Q: The target is the lysozyme inhibitor LprI-like N-terminal domain-containing protein from Pseudomonas.

Target sequence: MCKPLLTAALLSLCAAQATLASAEGSTSTSDYSSAYSTCMDSNSSTTGMVSCAAAETKRQDARLNANYQAGMKTLEGDKRTALRDAQRLWIQFRDADCAIEAGLTGGTLDRINAQMCLLKATKVRADTLAVRFQPQDL

Starting minibinder: MTDDEVVERVKAIFGPSMYTSEAGVLLDEIAEKFGADPTDPDALARALDRFVREYPDAVRAYRASR

Modelled complex:
């Protein structure tokens, strides 16, 4: 039983529980598949790293498409049309934005940076659509 | 025909390096154009074939932009 005025040790225990619960939400950038991590650990060349990132982009694209299709099954009428049109605009934006990376410096890292741009954008969109259309409870 | 087979046909026609999510959006756009049921892969395949037949210049332009 915590008493707020006389039990600093109990407040520390309650705070420790709260900080443990809140501190564990740090993994969003590490949510790529274990196959990606294994691939990158085994490849240090530009071509090898581009291949690892390209394979993961295809996996995240599959997630993205499944979440988009869940939205298309859930939505009706004008909202279905709006989702399809938003998805077309997002594809165009991603391709144009990441194309900047492909020639940005003229150096060899431009290829990996362009592919990493596609990977990050695709994963973020897959997560956004998951939050929007995936059932949360029940 | 399966959903996956229709998607692969889209990629073969419009751009083999196309992501599945792009092919899906393109199929939904084509289905709306011809009033095809987007949940019926045979209807989608017929709409796709009709689009290729009736709009060959649009297909070529799409491939060129990829």
């Amino acid at each position: 039983m915590c008493k707020p005025l006389l039990t600093a040790a109990l407040l520390s225990l309650c705070a420790a529980q709260a900080t443990l619960a809140s501190a564990e939400g740090s993994t969003s950038t590490s949510d790529y598949s274990s196959a990606y991590s294994t691939c990158m650990d085994s490849n240090s060349s530009t071509t090898g790293m581009v291949s690892c990132a390209a394979a993961e982009t295809k996996r995240q694209d599959a997630r993205l498409n499944a979440n988009y299709q869940a939205g298309m099954k859930t939505l009706e009428g004008d909202k279905r049309t709006a989702l399809r049109d938003a998805q077309r605009l997002w594809i165009q934006f991603r391709d144009a934005d990441c194309a900047i990376e492909a020639g940005l410096t003229g150096g060899t890292l431009d290829r990996i940076n362009a592919q990493m741009c596609l990977l990050k954008a695709t994963k973020v969109r897959a997560d956004t659509l998951a939050v929007r259309f995936q059932p949360q409870d029940l | 025909m399966t959903d996956d087979e229709v998607v692969e046909r889209v990629k073969a026609i419009f751009g083999p390096s196309m992501y599945t999510s792009e092919a899906g959006v393109l199929l939904d756009e084509i289905a709306e154009k011809f009033g095809a049921d987007p949940t019926d892969p045979d209807a989608l395949a017929r709409a796709l074939d009709r689009f290729v037949r009736e709009y060959p210049d649009a297909v070529r332009a799409y491939r060129a932009s990829r």

A: All structures and binding effects here are computed, not measured.

Q: What does E29R, in the binder's second helix, do?

A: Predicted affinity falls sharply. E29 lies against the target's R84 and forms a salt bridge with its R88, whereas the variant has no reliable pose. Arginine probably turns that attraction into repulsion. The starting design remains the current lead.

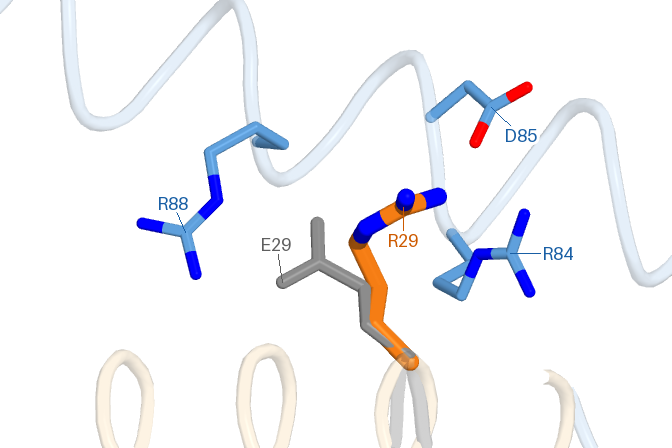
E29R laid onto the earlier pose, with the old side chain gray, the new one orange and target R84, D85 and R88 blue. In every panel, a dashed line is a polar contact in that particular model; some don't hold up in repeat predictions, and the text doesn't count them.

Q: How about E22R with E32Q?

A: The pair is far inferior by the score. R22 bridges to the target's D95 in place of E22's packing on target I91. Q32 trades a salt bridge with target R84 for a hydrogen bond and packing. The binder shifts, and the two effects cannot be separated here.

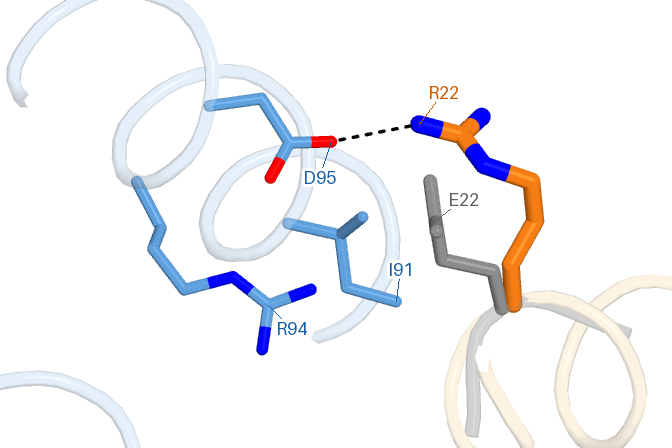
E22R with target I91, R94 and D95.

Q: And L26K, in the same helix?

A: It brings a large fall in predicted affinity. L26 only grazes the target's R88, and lysine finds no lasting partner. The pose moves and binder Y62 loses its hydrogen bond to R88. A positive charge may be unwelcome so near that arginine.

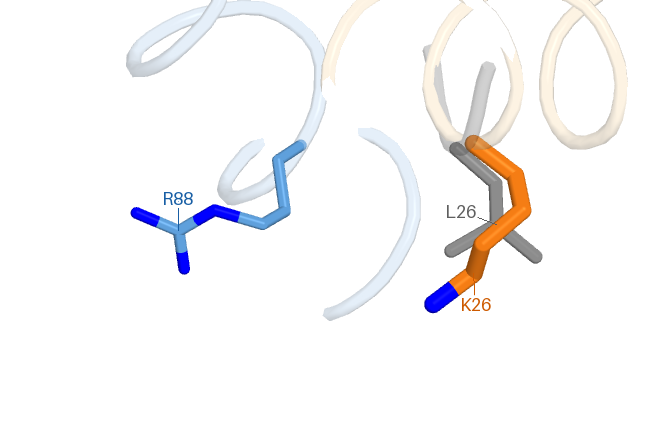
L26K with target R88.

Q: What about L26Y plus E32R?

A: This variant is much inferior by the score, and its placement is uncertain. Tyrosine adds bulk near the target's R88, while arginine replaces the acid paired with target R84. Crowding or repulsion could be responsible.

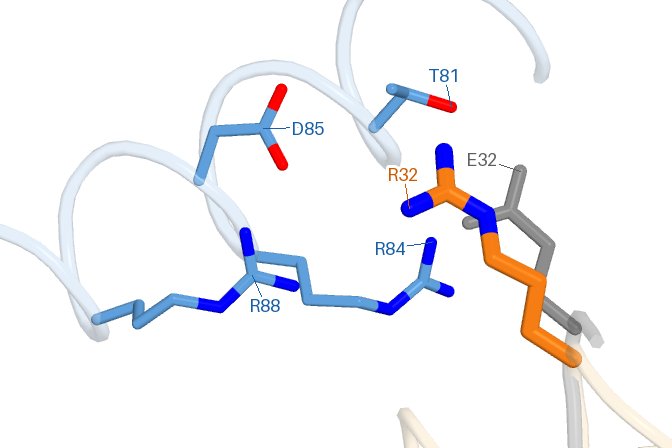
E32R with target T81, R84, D85 and R88.

Q: What does E22R do alone?

A: Predicted affinity falls steeply. The edit relieves a like-charge approach to the target's D95 and makes a salt bridge there, but packing on target I91 goes. As the pose shifts, binder Y19, E29 and Y62 lose contacts with target R94, R84 and R88, respectively. The new bridge seems to cost more than it brings.

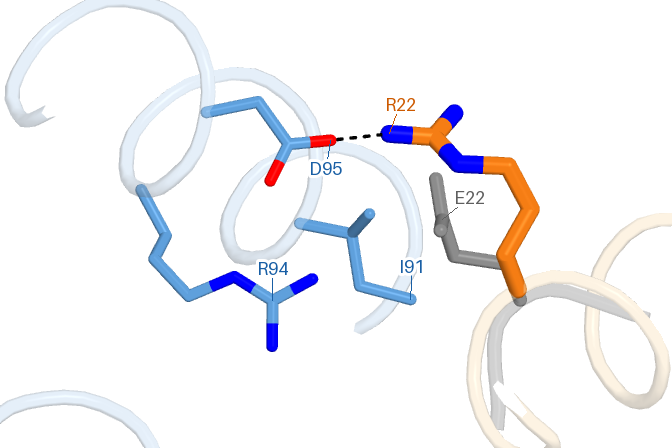
E22R with target I91, R94 and D95.

Q: What happens with E29N?

A: It is far inferior by the score. Neutral asparagine cannot replace the salt bridge to the target's R88, and no dependable pose emerges. Merely avoiding a positive charge here appears insufficient.

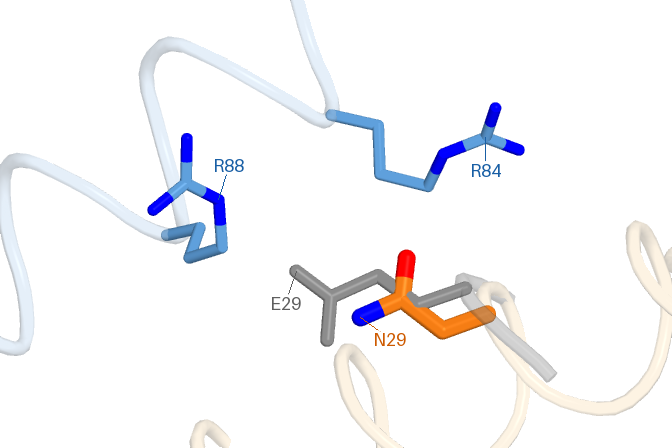
E29N with target R84 and R88.

Q: How does V25T fare?

A: Predicted affinity falls a long way. V25, on the second helix, nestles among the target's Y68, Q87, R88 and I91, while the threonine variant cannot be placed with confidence. The two side chains are similar in shape, so the likely cost is burying a hydroxyl where a methyl fits.

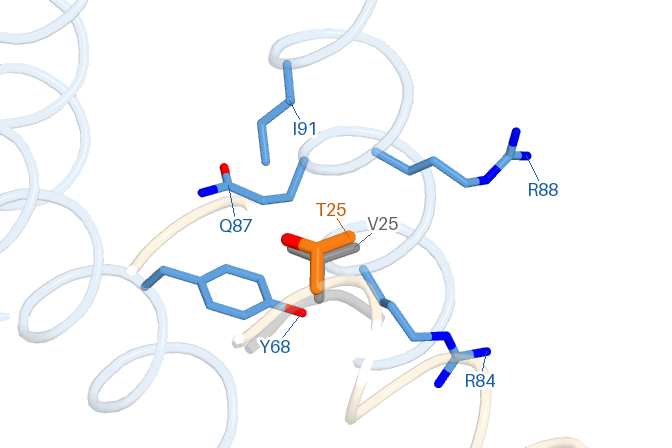
V25T with target Y68, R84, Q87, R88 and I91.

Q: And L26I?

A: The score is about level, so the current lead stays. The faint touch on the target's R88 disappears, as does binder Y62's hydrogen bond to it. Neither looks essential, which suggests that losing this bond does not by itself explain L26K.

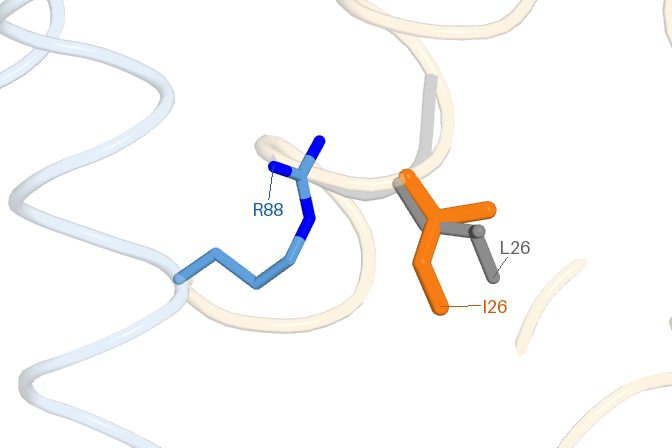
L26I with target R88.

Q: What comes of E29K with E32Q?

A: Predicted affinity falls heavily. The acids that pair with the target's R88 and R84 are both gone, and the pose is unresolved. This fits a need for negative charge there, though neither edit's share is isolated.

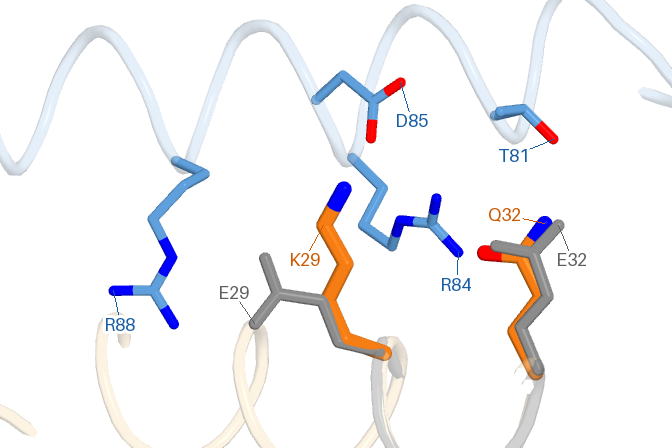
E29K and E32Q laid onto the earlier pose, with target T81, R84, D85 and R88.

Q: How does E29D compare?

A: It is inferior by the score, though less so than the other substitutions at 29. Aspartate bridges to both R84 and R88 of the target, but the binder moves, breaking its R66 bridge to target D95 and its Y62 bond to R88. Charge seems to preserve docking, while glutamate's extra reach may allow a better position.

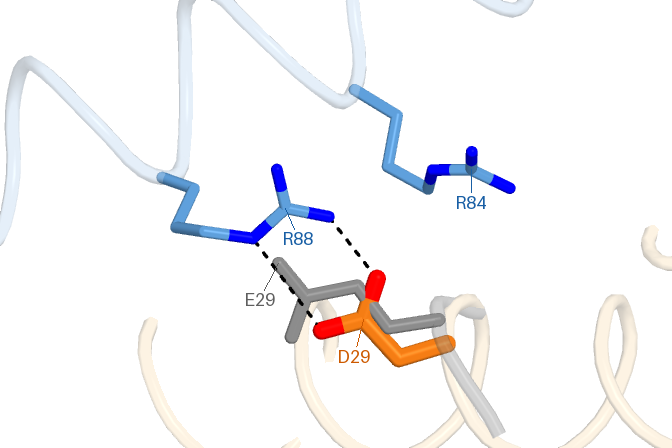
E29D with target R84 and R88.

Q: What about Y19L together with F34Y?

A: Predicted affinity rises, and this variant becomes the current lead. In the loop before the second helix, Y19 rests on the target's T57, K58, D61 and R94, whereas leucine keeps only D61. Position 34, in that helix, has no lasting target contact either way. The pose shifts, drawing binder R66 near target R94 and breaking Y62's bond to target R88. These contacts do not explain the gain, and neither edit can be credited alone.

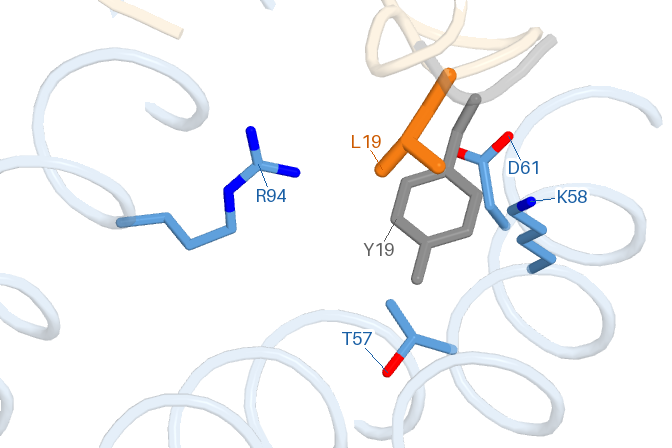
Y19L, with the old binder laid onto the new pose, beside target T57, K58, D61 and R94.

Q: And L19F with Y55H?

A: Predicted affinity holds roughly steady, and the pair is not kept. Phenylalanine adds the target's T57 and R94 to the D61 contact, while loop position 55 has no stable partner. Binder E22 switches its salt bridge from target R94 to R88 as the pose adjusts. The broader packing brings no net gain.

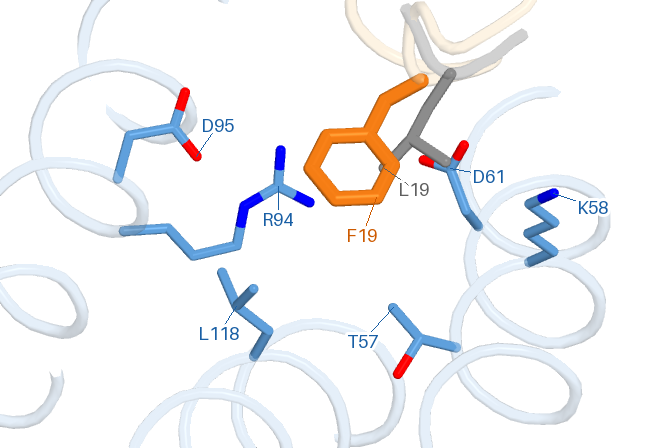
L19F with target T57, K58, D61, R94, D95 and L118.

Q: What do D28E and E32K do?

A: Together they are far inferior by the score. D28 hydrogen-bonds to the target's Y68 and lies against its R84, which E32 bridges. The variant has no trustworthy pose. Lysine facing arginine is a plausible cause, but the longer acid at 28 could contribute.

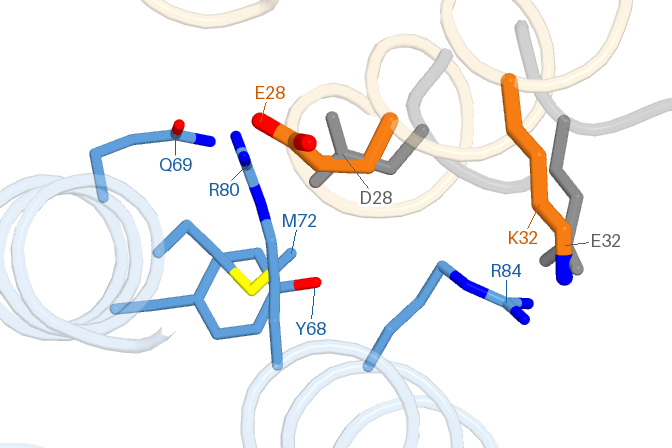
D28E and E32K with target Y68, Q69, M72, R80 and R84.

Q: How does G24S fare?

A: It is superior by the score and joins Y19L and F34Y in the current lead. Glycine, in the second helix, only brushes the target's Q69. Serine hydrogen-bonds to target N65 and Q69 and sits against Y68. Its small hydroxyl-bearing side chain apparently fills a gap between polar partners.

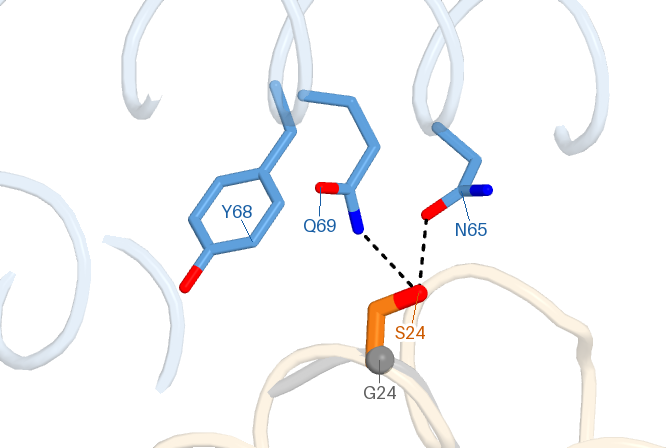
G24S with target N65, Y68 and Q69.

Q: What about Y55H alone?

A: Predicted affinity is essentially unchanged, so Y55 stays. Histidine gives up a marginal contact with the target's A9, which seems to matter little.

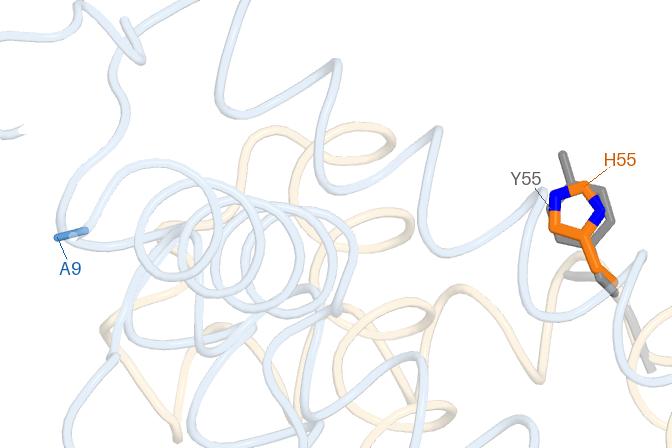
Y55H with target A9.

Q: And L19Y with T20D?

A: The result is about even by the score and is not carried forward. Tyrosine regains the target's T57 and R94. D20, early in the second helix, retains the backbone hydrogen bond to target D61 and packing on N65, but brings like charges together at D61. The pose shifts and binder R66 loses its bridge to target D95. Gains and losses may cancel.

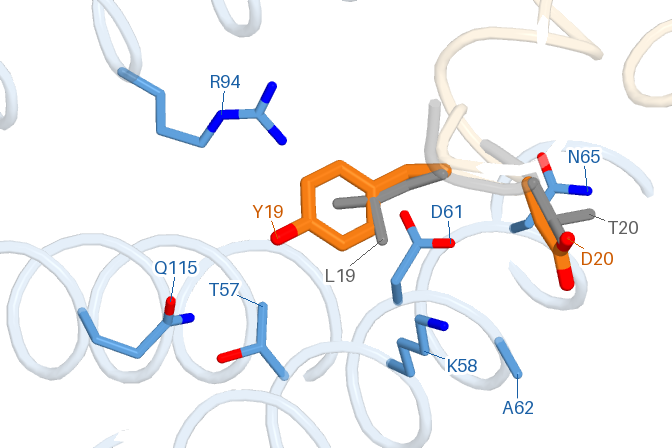
L19Y and T20D with target T57, K58, D61, A62, N65, R94 and Q115.

Q: What does K33M do?

A: Predicted affinity stays about where it is, as does the current lead. Neither side chain at this second-helix position engages the target consistently, which probably explains the indifference.

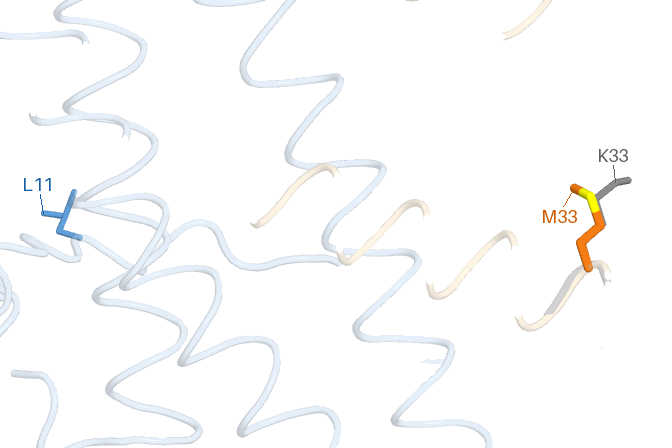
K33M with target L11.

Q: How about V25A with Y62R?

A: The pair is greatly inferior by the score. Alanine retains only a faint touch on the target's I91, and position 62, in the fourth helix, has no lasting target contact before or after. The binder shifts, and its S24 loses target Y68 and Q69. Lost valine packing is the likelier cause, given V25T, but Y62R is not cleared.

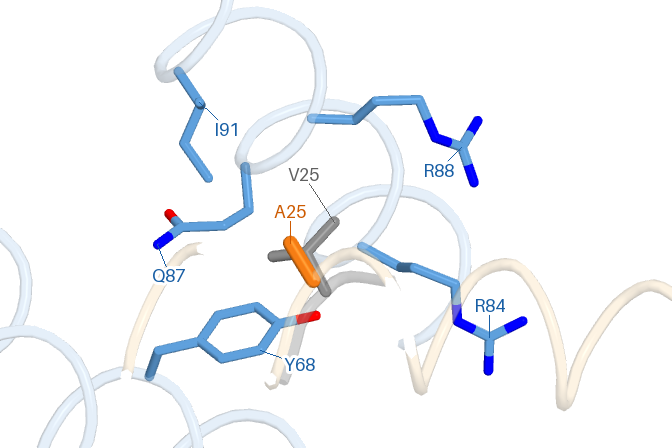
V25A with target Y68, R84, Q87, R88 and I91.

Q: Which design is best overall?

A: The one carrying Y19L, G24S and F34Y. It is far superior to the start by the score, and its interface is confidently predicted.

Final sequence: MTDDEVVERVKAIFGPSMLTSEASVLLDEIAEKYGADPTDPDALARALDRFVREYPDAVRAYRASR

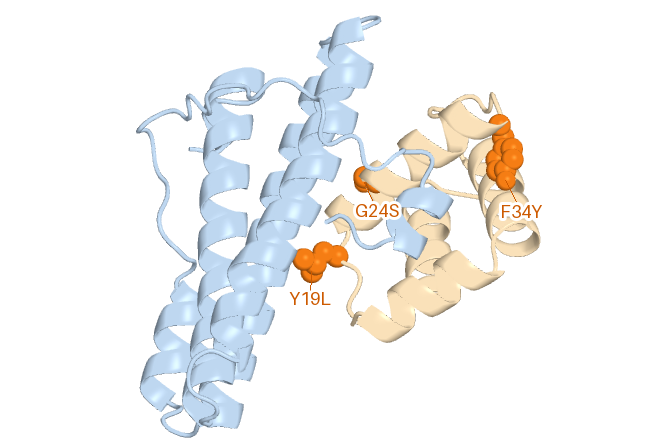
The final complex, with the target pale blue, the binder pale orange and the side chains that differ from the start as orange spheres.

Q: What does this target want from a binder?

A: The predictions favor an interface carried by the binder's second helix. At its center, nonpolar V25 fits among target Y68, Q87, R88 and I91, and small, polar S24 bonds to target N65 and Q69. Binder T20 and S21 hydrogen-bond to target D61, and D28 to target Y68.

They also favor acids facing the target's arginines: E29 for R88, E22 for R94 and probably E32 for R84, although 32 is never edited alone. Leucine or an aromatic ring appears acceptable at binder position 19, leucine or isoleucine suits 26, and 33 and 55 tolerate the substitutions tried.

The predictions argue against positive charge at 22, 26, 29 and likely 32, a neutral or shorter side chain at 29, and a polar or probably a smaller one at 25. They also caution against trusting a new salt bridge when it displaces the rest of the interface.